Side-chain replacements in an antibody Fv designed against UPF0297 protein Cphy_2298

The target is UPF0297 protein Cphy_2298 from Lachnoclostridium phytofermentans: MQEINNTQYFRVQKQPEIVVKDVIDIVYLALTEKGYNPVNQIVGYIMSGDPTYITNHRNARSLIMKVERDEILEELMHYYIDNHLKRR

The starting Fv has heavy (H:) and light (L:) chains, each numbered sequentially: VH: QITLKESGPTLVKPTQTLTLTCSFSGFSLDDDNVSVGWIRQPPGKALEWLALIHDDGKGYHTTSLKTRLTISKDTSKNQVVLTMTNMDPVDTATYYCARVEKSPHSRNKTIKIWGQGTTVTVSS VL: ELVLTQPPSVSAAPGQKVTISCSGSSSIIGKGYVSWYQQLPGTAPKLLIYDANKRPSGIPDRFSGSKSGTSATLGITGLQTGDEADYYCGTYEFGSRLWVFGGGTELTVL

In silico complex, binder last:
Amino acid sequence: MQEINNTQYFRVQKQPEIVVKDVIDIVYLALTEKGYNPVNQIVGYIMSGDPTYITNHRNARSLIMKVERDEILEELMHYYIDNHLKRR
Amino acid sequence: QITLKESGPTLVKPTQTLTLTCSFSGFSLDDDNVSVGWIRQPPGKALEWLALIHDDGKGYHTTSLKTRLTISKDTSKNQVVLTMTNMDPVDTATYYCARVEKSPHSRNKTIKIWGQGTTVTVSS
Amino acid sequence: ELVLTQPPSVSAAPGQKVTISCSGSSSIIGKGYVSWYQQLPGTAPKLLIYDANKRPSGIPDRFSGSKSGTSATLGITGLQTGDEADYYCGTYEFGSRLWVFGGGTELTVL
């Protein structure tokens, strides 16, 4: 049974919307600045789930962990399809 | 120069808990491209991976020994500690700690530098 | 389940060439994720080859590595009596977060 109080609403705390593209951009920059090959490290993370593939530089490790790995793959697949398969 | 050295008891009794310390110099375990691991080798037998700890303090353990192993670090002392519970004579081995590095250009991780090893005998 | 398979022993005369094989999966071997370690009698292992074919600084070029399909190979030319040791292949299997070693190969120099 839910108690309803018409004069009190629980404040809905909006989680900051995380744009997967922006996460990938920041992680790429961080890996490049540290001298890593970003493809190898990002693929290593996606395939293994081991976040230590991602540098802690620029807080990139913490940032990439805020998105699901399948969301990263989906973003990449949308980009590949939109830019290479639909543009024949 | 990078060095690692294992320390701890050389003789333990069955059922006791083994605690080994890896003391290292020439690097810090706050660097995100390095980690410290433990490997053992029973007399006359092959190398066996045990555990790894990264800069974030998370430990990863071989599946067969997962319930018996704990790995931790003290970054201020440049030390990593391995604890192994319920020791048995089959756990008699030389125990090595080692520095592991991420490859910047592949998905590989490589055991680059080994400690000298410490021999632990499990006997009544 | 990843298993790395090595011959238990090999032998050759001084000055000759020997090869040691390490068999596994093409997803590991073919991608170059194999390292080789030398363990001289009574000592800790030492890295000889990483990423299938790369030598760390200080390792002479008579030690070489190669890969094809499901197999990696360590080659040692100009064999010396001081090369008598156990040789291990090993890899970090990134999918499982496990390290795997081969069973080791005892090299005898006759």

All structures and outcomes described here are model predictions, not experimental findings.

1. For H:Lys102→Met, in CDR-H3, the model predicts essentially unaltered binding. The lysine lies against Tyr36 of the target (whose residues carry no prefix) and hydrogen-bonds to the backbone of Thr52 and Tyr53. Methionine cannot make these bonds and rests on Tyr53 instead. New hydrogen bonds from H:Asn33 and H:His54 may offset the losses. The starting design remains the current lead.

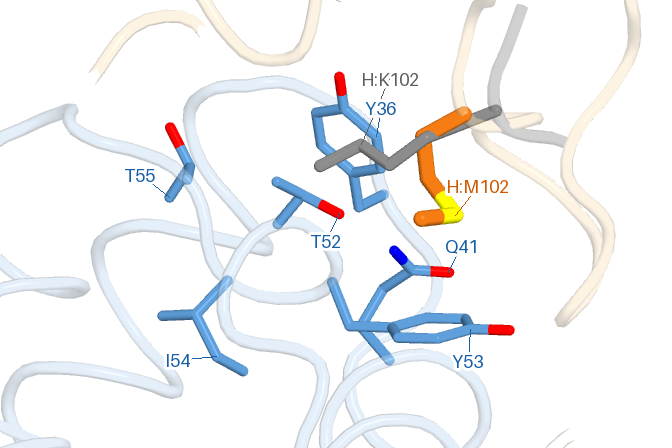
H:Lys102→Met, with the old side chain in gray, the new one in orange, and target residues including Tyr36, Thr52 and Tyr53 in blue. The close-ups each come from a single predicted structure, whose polar contacts are dashed; a bond that most other predictions lack is treated as absent in the text.

2. Under L:Arg97→Thr, in CDR-L3, the predicted affinity hardly moves. Arginine reaches the backbone of Ser48 and Gly49 and lies along Asp50, whereas the shorter threonine only grazes Asp50. A new hydrogen bond from H:Tyr60 to Asp50 and a salt bridge from H:Asp32 to Lys34 may compensate. The replacement is not kept.

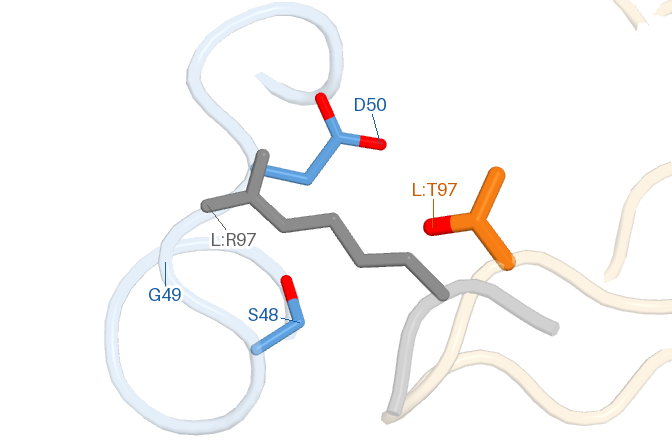
L:Arg97→Thr beside target residues Ser48, Gly49 and Asp50.

3. Compared with the current lead, the binder carrying H:Asp32→Asn, in CDR-H1, shows a large predicted loss of affinity and is set aside. The aspartate hydrogen-bonds to Tyr36, Thr55 and the backbone of Asn56, linking two target loops. Asparagine is similar in size but neutral, which suggests that the carboxylate matters. The model cannot place this variant reliably, however, so there are no new contacts to compare.

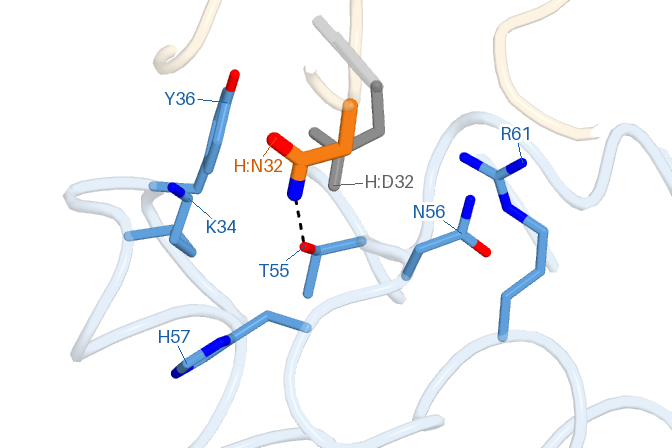
H:Asp32→Asn with target residues Tyr36, Thr55 and Asn56.

4. In the H:Asp56→Gln variant, the binder's modelled hold on the target is about the same. This CDR-H2 aspartate only brushes Thr52 and Arg61, while the longer glutamine hydrogen-bonds to the target's Asn56 and leans on Arg61. Meanwhile H:Lys102 loses contacts with Tyr36 and Thr52, so gains and losses may cancel. The current lead stands.

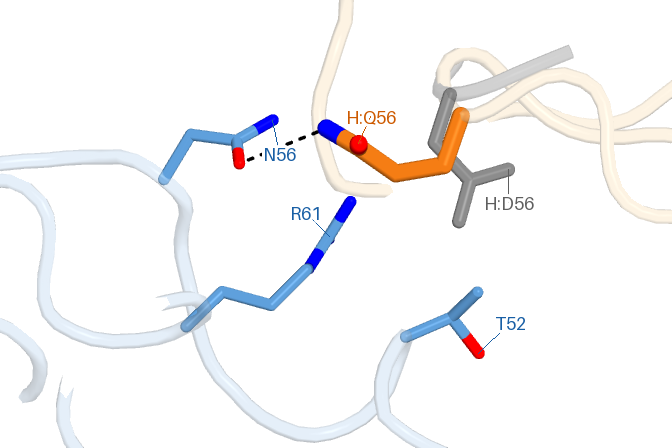
H:Asp56→Gln near target residues Thr52, Asn56 and Arg61.

5. For H:Asp32→Glu, the model predicts improved binding. Glutamate preserves the hydrogen bonds to Tyr36, Thr55 and the Asn56 backbone, and adds one to the Asn56 side chain. Its extra methylene probably lets the same charged group reach more partners. Nearby, H:Asn33 gains a bond to Tyr36, and H:Lys102 shifts from Tyr36 toward Gln41. This variant becomes the current lead.

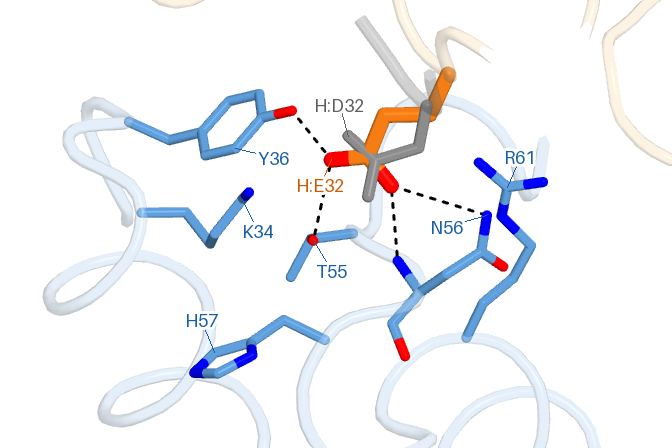
H:Asp32→Glu among target residues Tyr36, Thr55 and Asn56.

6. Under L:Arg97→Lys, the computed affinity falls sharply, and arginine is retained. Lysine still bonds to the Ser48 backbone but gives up Gly49 and Asp50, and L:Phe94 comes away from Met47. These losses do not fully explain the result, since threonine also gave up most of the arginine's contacts at no evident cost, albeit in the earlier lead.

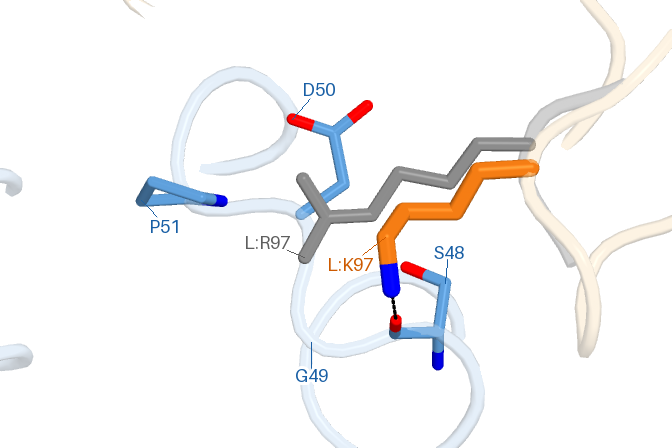
L:Arg97→Lys beside target residues Ser48, Gly49, Asp50 and Pro51.

7. Relative to the current lead, the binder carrying H:Ser106→Thr shows a predicted gain in affinity. Both residues bond to Gln41 through the CDR-H3 backbone, and the only new contact is between neighbouring H:Arg107 and Asn40. The β-branched threonine may steady the loop against this target helix, although the contacts alone say little. The replacement is carried forward.

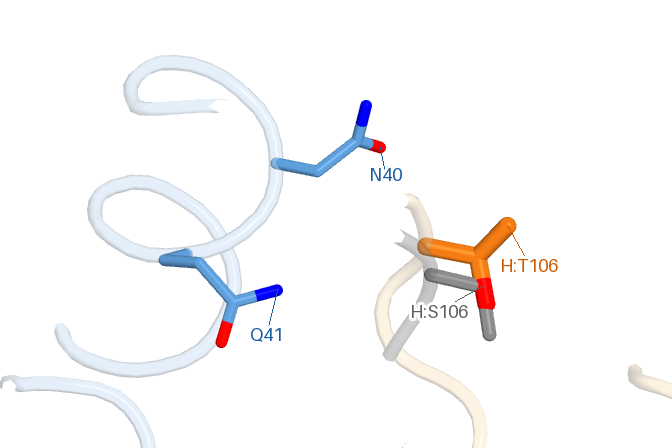
H:Ser106→Thr with target residues Asn40 and Gln41.

8. In the H:His105→Asp variant, the predicted hold on the target is weaker. The backbone hydrogen bond from this CDR-H3 position to Asn40 survives, but H:Lys102 and H:Lys109 both lose contacts with Thr52. A negative charge in this lysine-rich loop might alter how its other side chains are presented. Histidine stays.

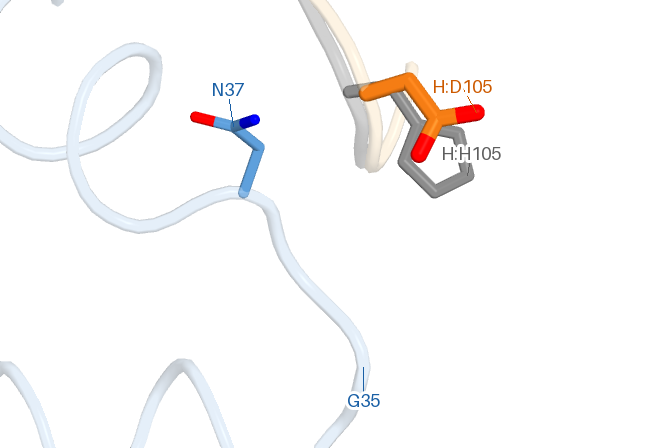
H:His105→Asp near target residues Gly35 and Asn37.

9. For H:Pro104→Lys, in CDR-H3, the model indicates improved binding. Like proline, lysine rests on Tyr36 and pairs its backbone with that of Asn37. It also bonds to the backbone of Lys34 through its side chain, and to Gln41 through its own backbone. Proline has neither a side-chain donor nor an amide hydrogen, so supplying both plausibly accounts for the gain. This variant becomes the current lead.

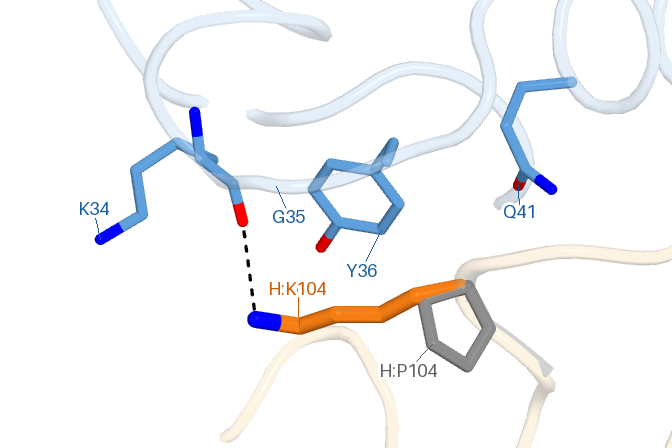
H:Pro104→Lys with target residues Lys34, Gly35, Tyr36 and Gln41.

10. Under H:Asn33→Gly, in CDR-H1, the expected affinity moves downward. Asparagine both hydrogen-bonds to Tyr36 and sits against it, whereas glycine makes no lasting contact with the target. Adjacent H:Glu32 also loses its bond to the Asn56 side chain, perhaps because glycine loosens the loop. The replacement is dropped.

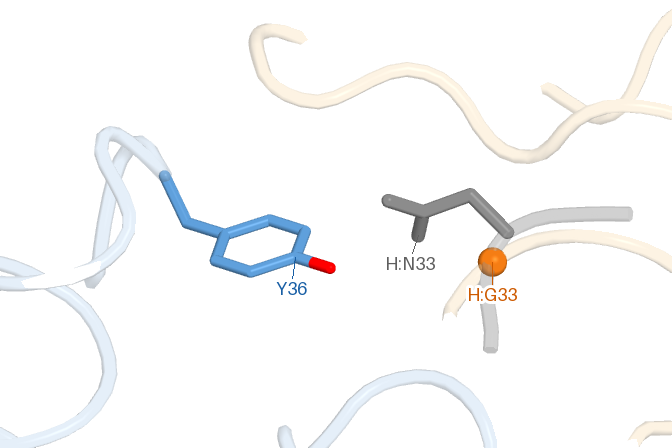
H:Asn33→Gly beside target residue Tyr36.

11. In comparison to the current lead, the binder carrying H:Glu32→Ser shows a large loss of predicted affinity. Serine only skims Tyr36, Thr55 and Asn56, all of which glutamate engages through hydrogen bonds. Taken with the aspartate and asparagine results, this suggests that the site rewards a carboxylate first and added reach second. Glutamate is retained.

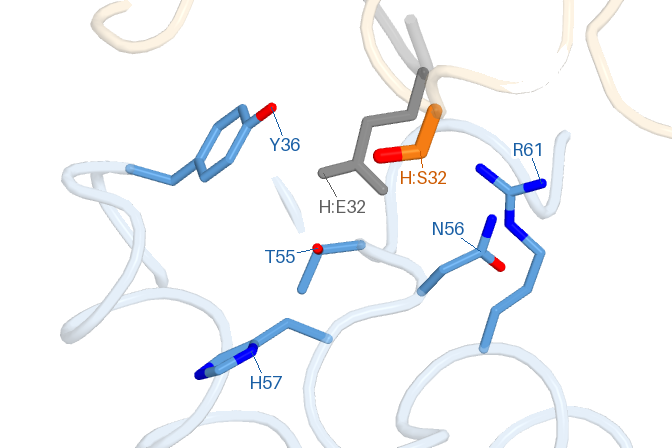
H:Glu32→Ser among target residues Tyr36, Thr55 and Asn56.

12. In the H:Asp55→Glu variant, the modelled hold on the target is probably weaker. Either acid at this CDR-H2 position forms a hydrogen bond with Asn56 and a salt bridge with Arg61. However, H:Glu32 loses its bond to the Asn56 side chain, and L:Arg97 loses a salt bridge it has by now formed with Asp50. The longer acid may crowd H:Glu32 around their shared partner. The current lead is unchanged.

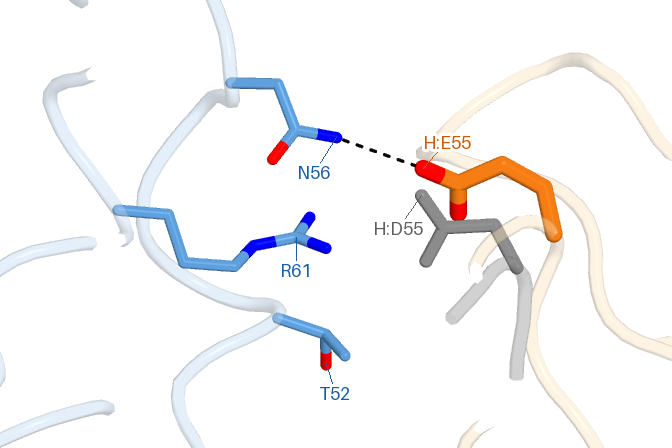
H:Asp55→Glu near target residues Thr52, Asn56 and Arg61.

13. For H:Arg107→Met, in CDR-H3, the model predicts impaired binding. Arginine stretches across a helical surface formed by Asn40, Val43, Gly44 and Tyr53, and hydrogen-bonds to Asn40. Methionine covers much of this surface and keeps the backbone bond to Tyr53, but it neither bonds to Asn40 nor lies against Tyr53. L:Phe94 also parts from Gly44 and Met47. Nonpolar contact alone appears insufficient, and the replacement is not adopted.

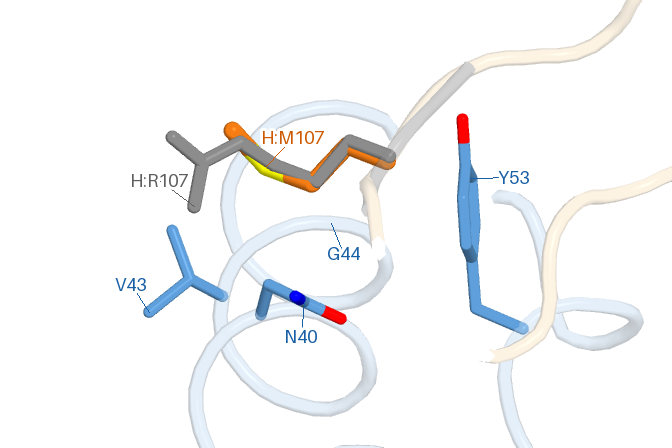
H:Arg107→Met with target residues Asn40, Val43, Gly44 and Tyr53.

14. Under H:Lys102→Thr, the computed affinity drops steeply, so lysine stays. In the current lead it bonds to Gln41 and lies over Thr52 and Tyr53. Threonine makes no stable contact with the target, and H:Asn33 loses Tyr36 as well. Because uncharged methionine was tolerated in the starting design, short reach or β-branching is a likelier cause than the missing charge.

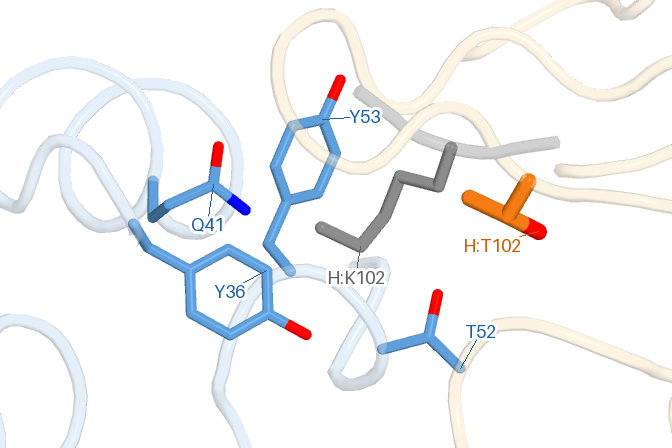
H:Lys102→Thr among target residues Tyr36, Gln41, Thr52 and Tyr53.

15. Against the current lead, the binder carrying H:Arg107→Leu shows a predicted loss of affinity and is not kept. Leucine still touches Asn40, Gly44 and Tyr53, but misses Val43 and cannot hydrogen-bond to Asn40. The backbone bonds from H:Lys104 to Gln41 and from H:His105 to Asn40 also disappear. As with methionine, the result suggests that arginine's polar tip helps seat the loop.

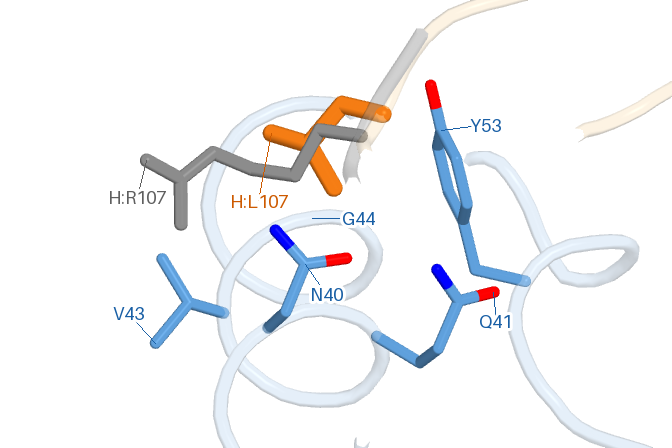
H:Arg107→Leu with target residues Asn40, Gln41, Val43, Gly44 and Tyr53.

The best design overall combines H:Asp32→Glu, H:Ser106→Thr and H:Pro104→Lys. It is predicted to bind far better than the starting Fv, and its interface is modelled with confidence.

Its sequence is: VH: QITLKESGPTLVKPTQTLTLTCSFSGFSLDDENVSVGWIRQPPGKALEWLALIHDDGKGYHTTSLKTRLTISKDTSKNQVVLTMTNMDPVDTATYYCARVEKSKHTRNKTIKIWGQGTTVTVSS VL: ELVLTQPPSVSAAPGQKVTISCSGSSSIIGKGYVSWYQQLPGTAPKLLIYDANKRPSGIPDRFSGSKSGTSATLGITGLQTGDEADYYCGTYEFGSRLWVFGGGTELTVL

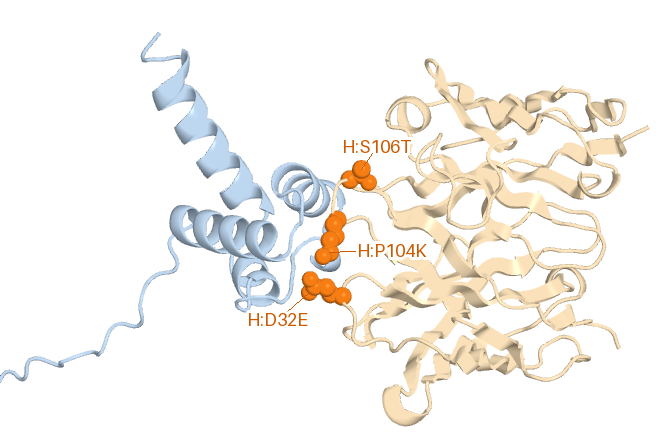
The final complex, with the target in pale blue, the binder in pale orange, and the side chains introduced by H:Asp32→Glu, H:Pro104→Lys and H:Ser106→Thr as orange spheres.

The predictions favor a largely polar interface carried by the heavy chain. Facing Tyr36, Thr55 and Asn56, they favor a carboxylate at H:32, preferably glutamate, supported by H:Asn33 on Tyr36 and probably by the shorter acid, H:Asp55, at Arg61. In CDR-H3, whose backbone bonds to Asn37, Asn40 and Gln41, they favor a long, unbranched side chain at H:102, lysine over proline at H:104, threonine over serine at H:106, and arginine at H:107 for both surface contact and hydrogen bonding. H:Lys109 and L:Arg97 pair with Asp50, while L:Phe94 covers Gly44 and Met47.

The predictions disfavor neutral residues at H:32, glycine at H:33, threonine at H:102, aspartate at H:105 and purely nonpolar side chains at H:107. They also disfavor lysine at L:97, even though it preserves the arginine's charge.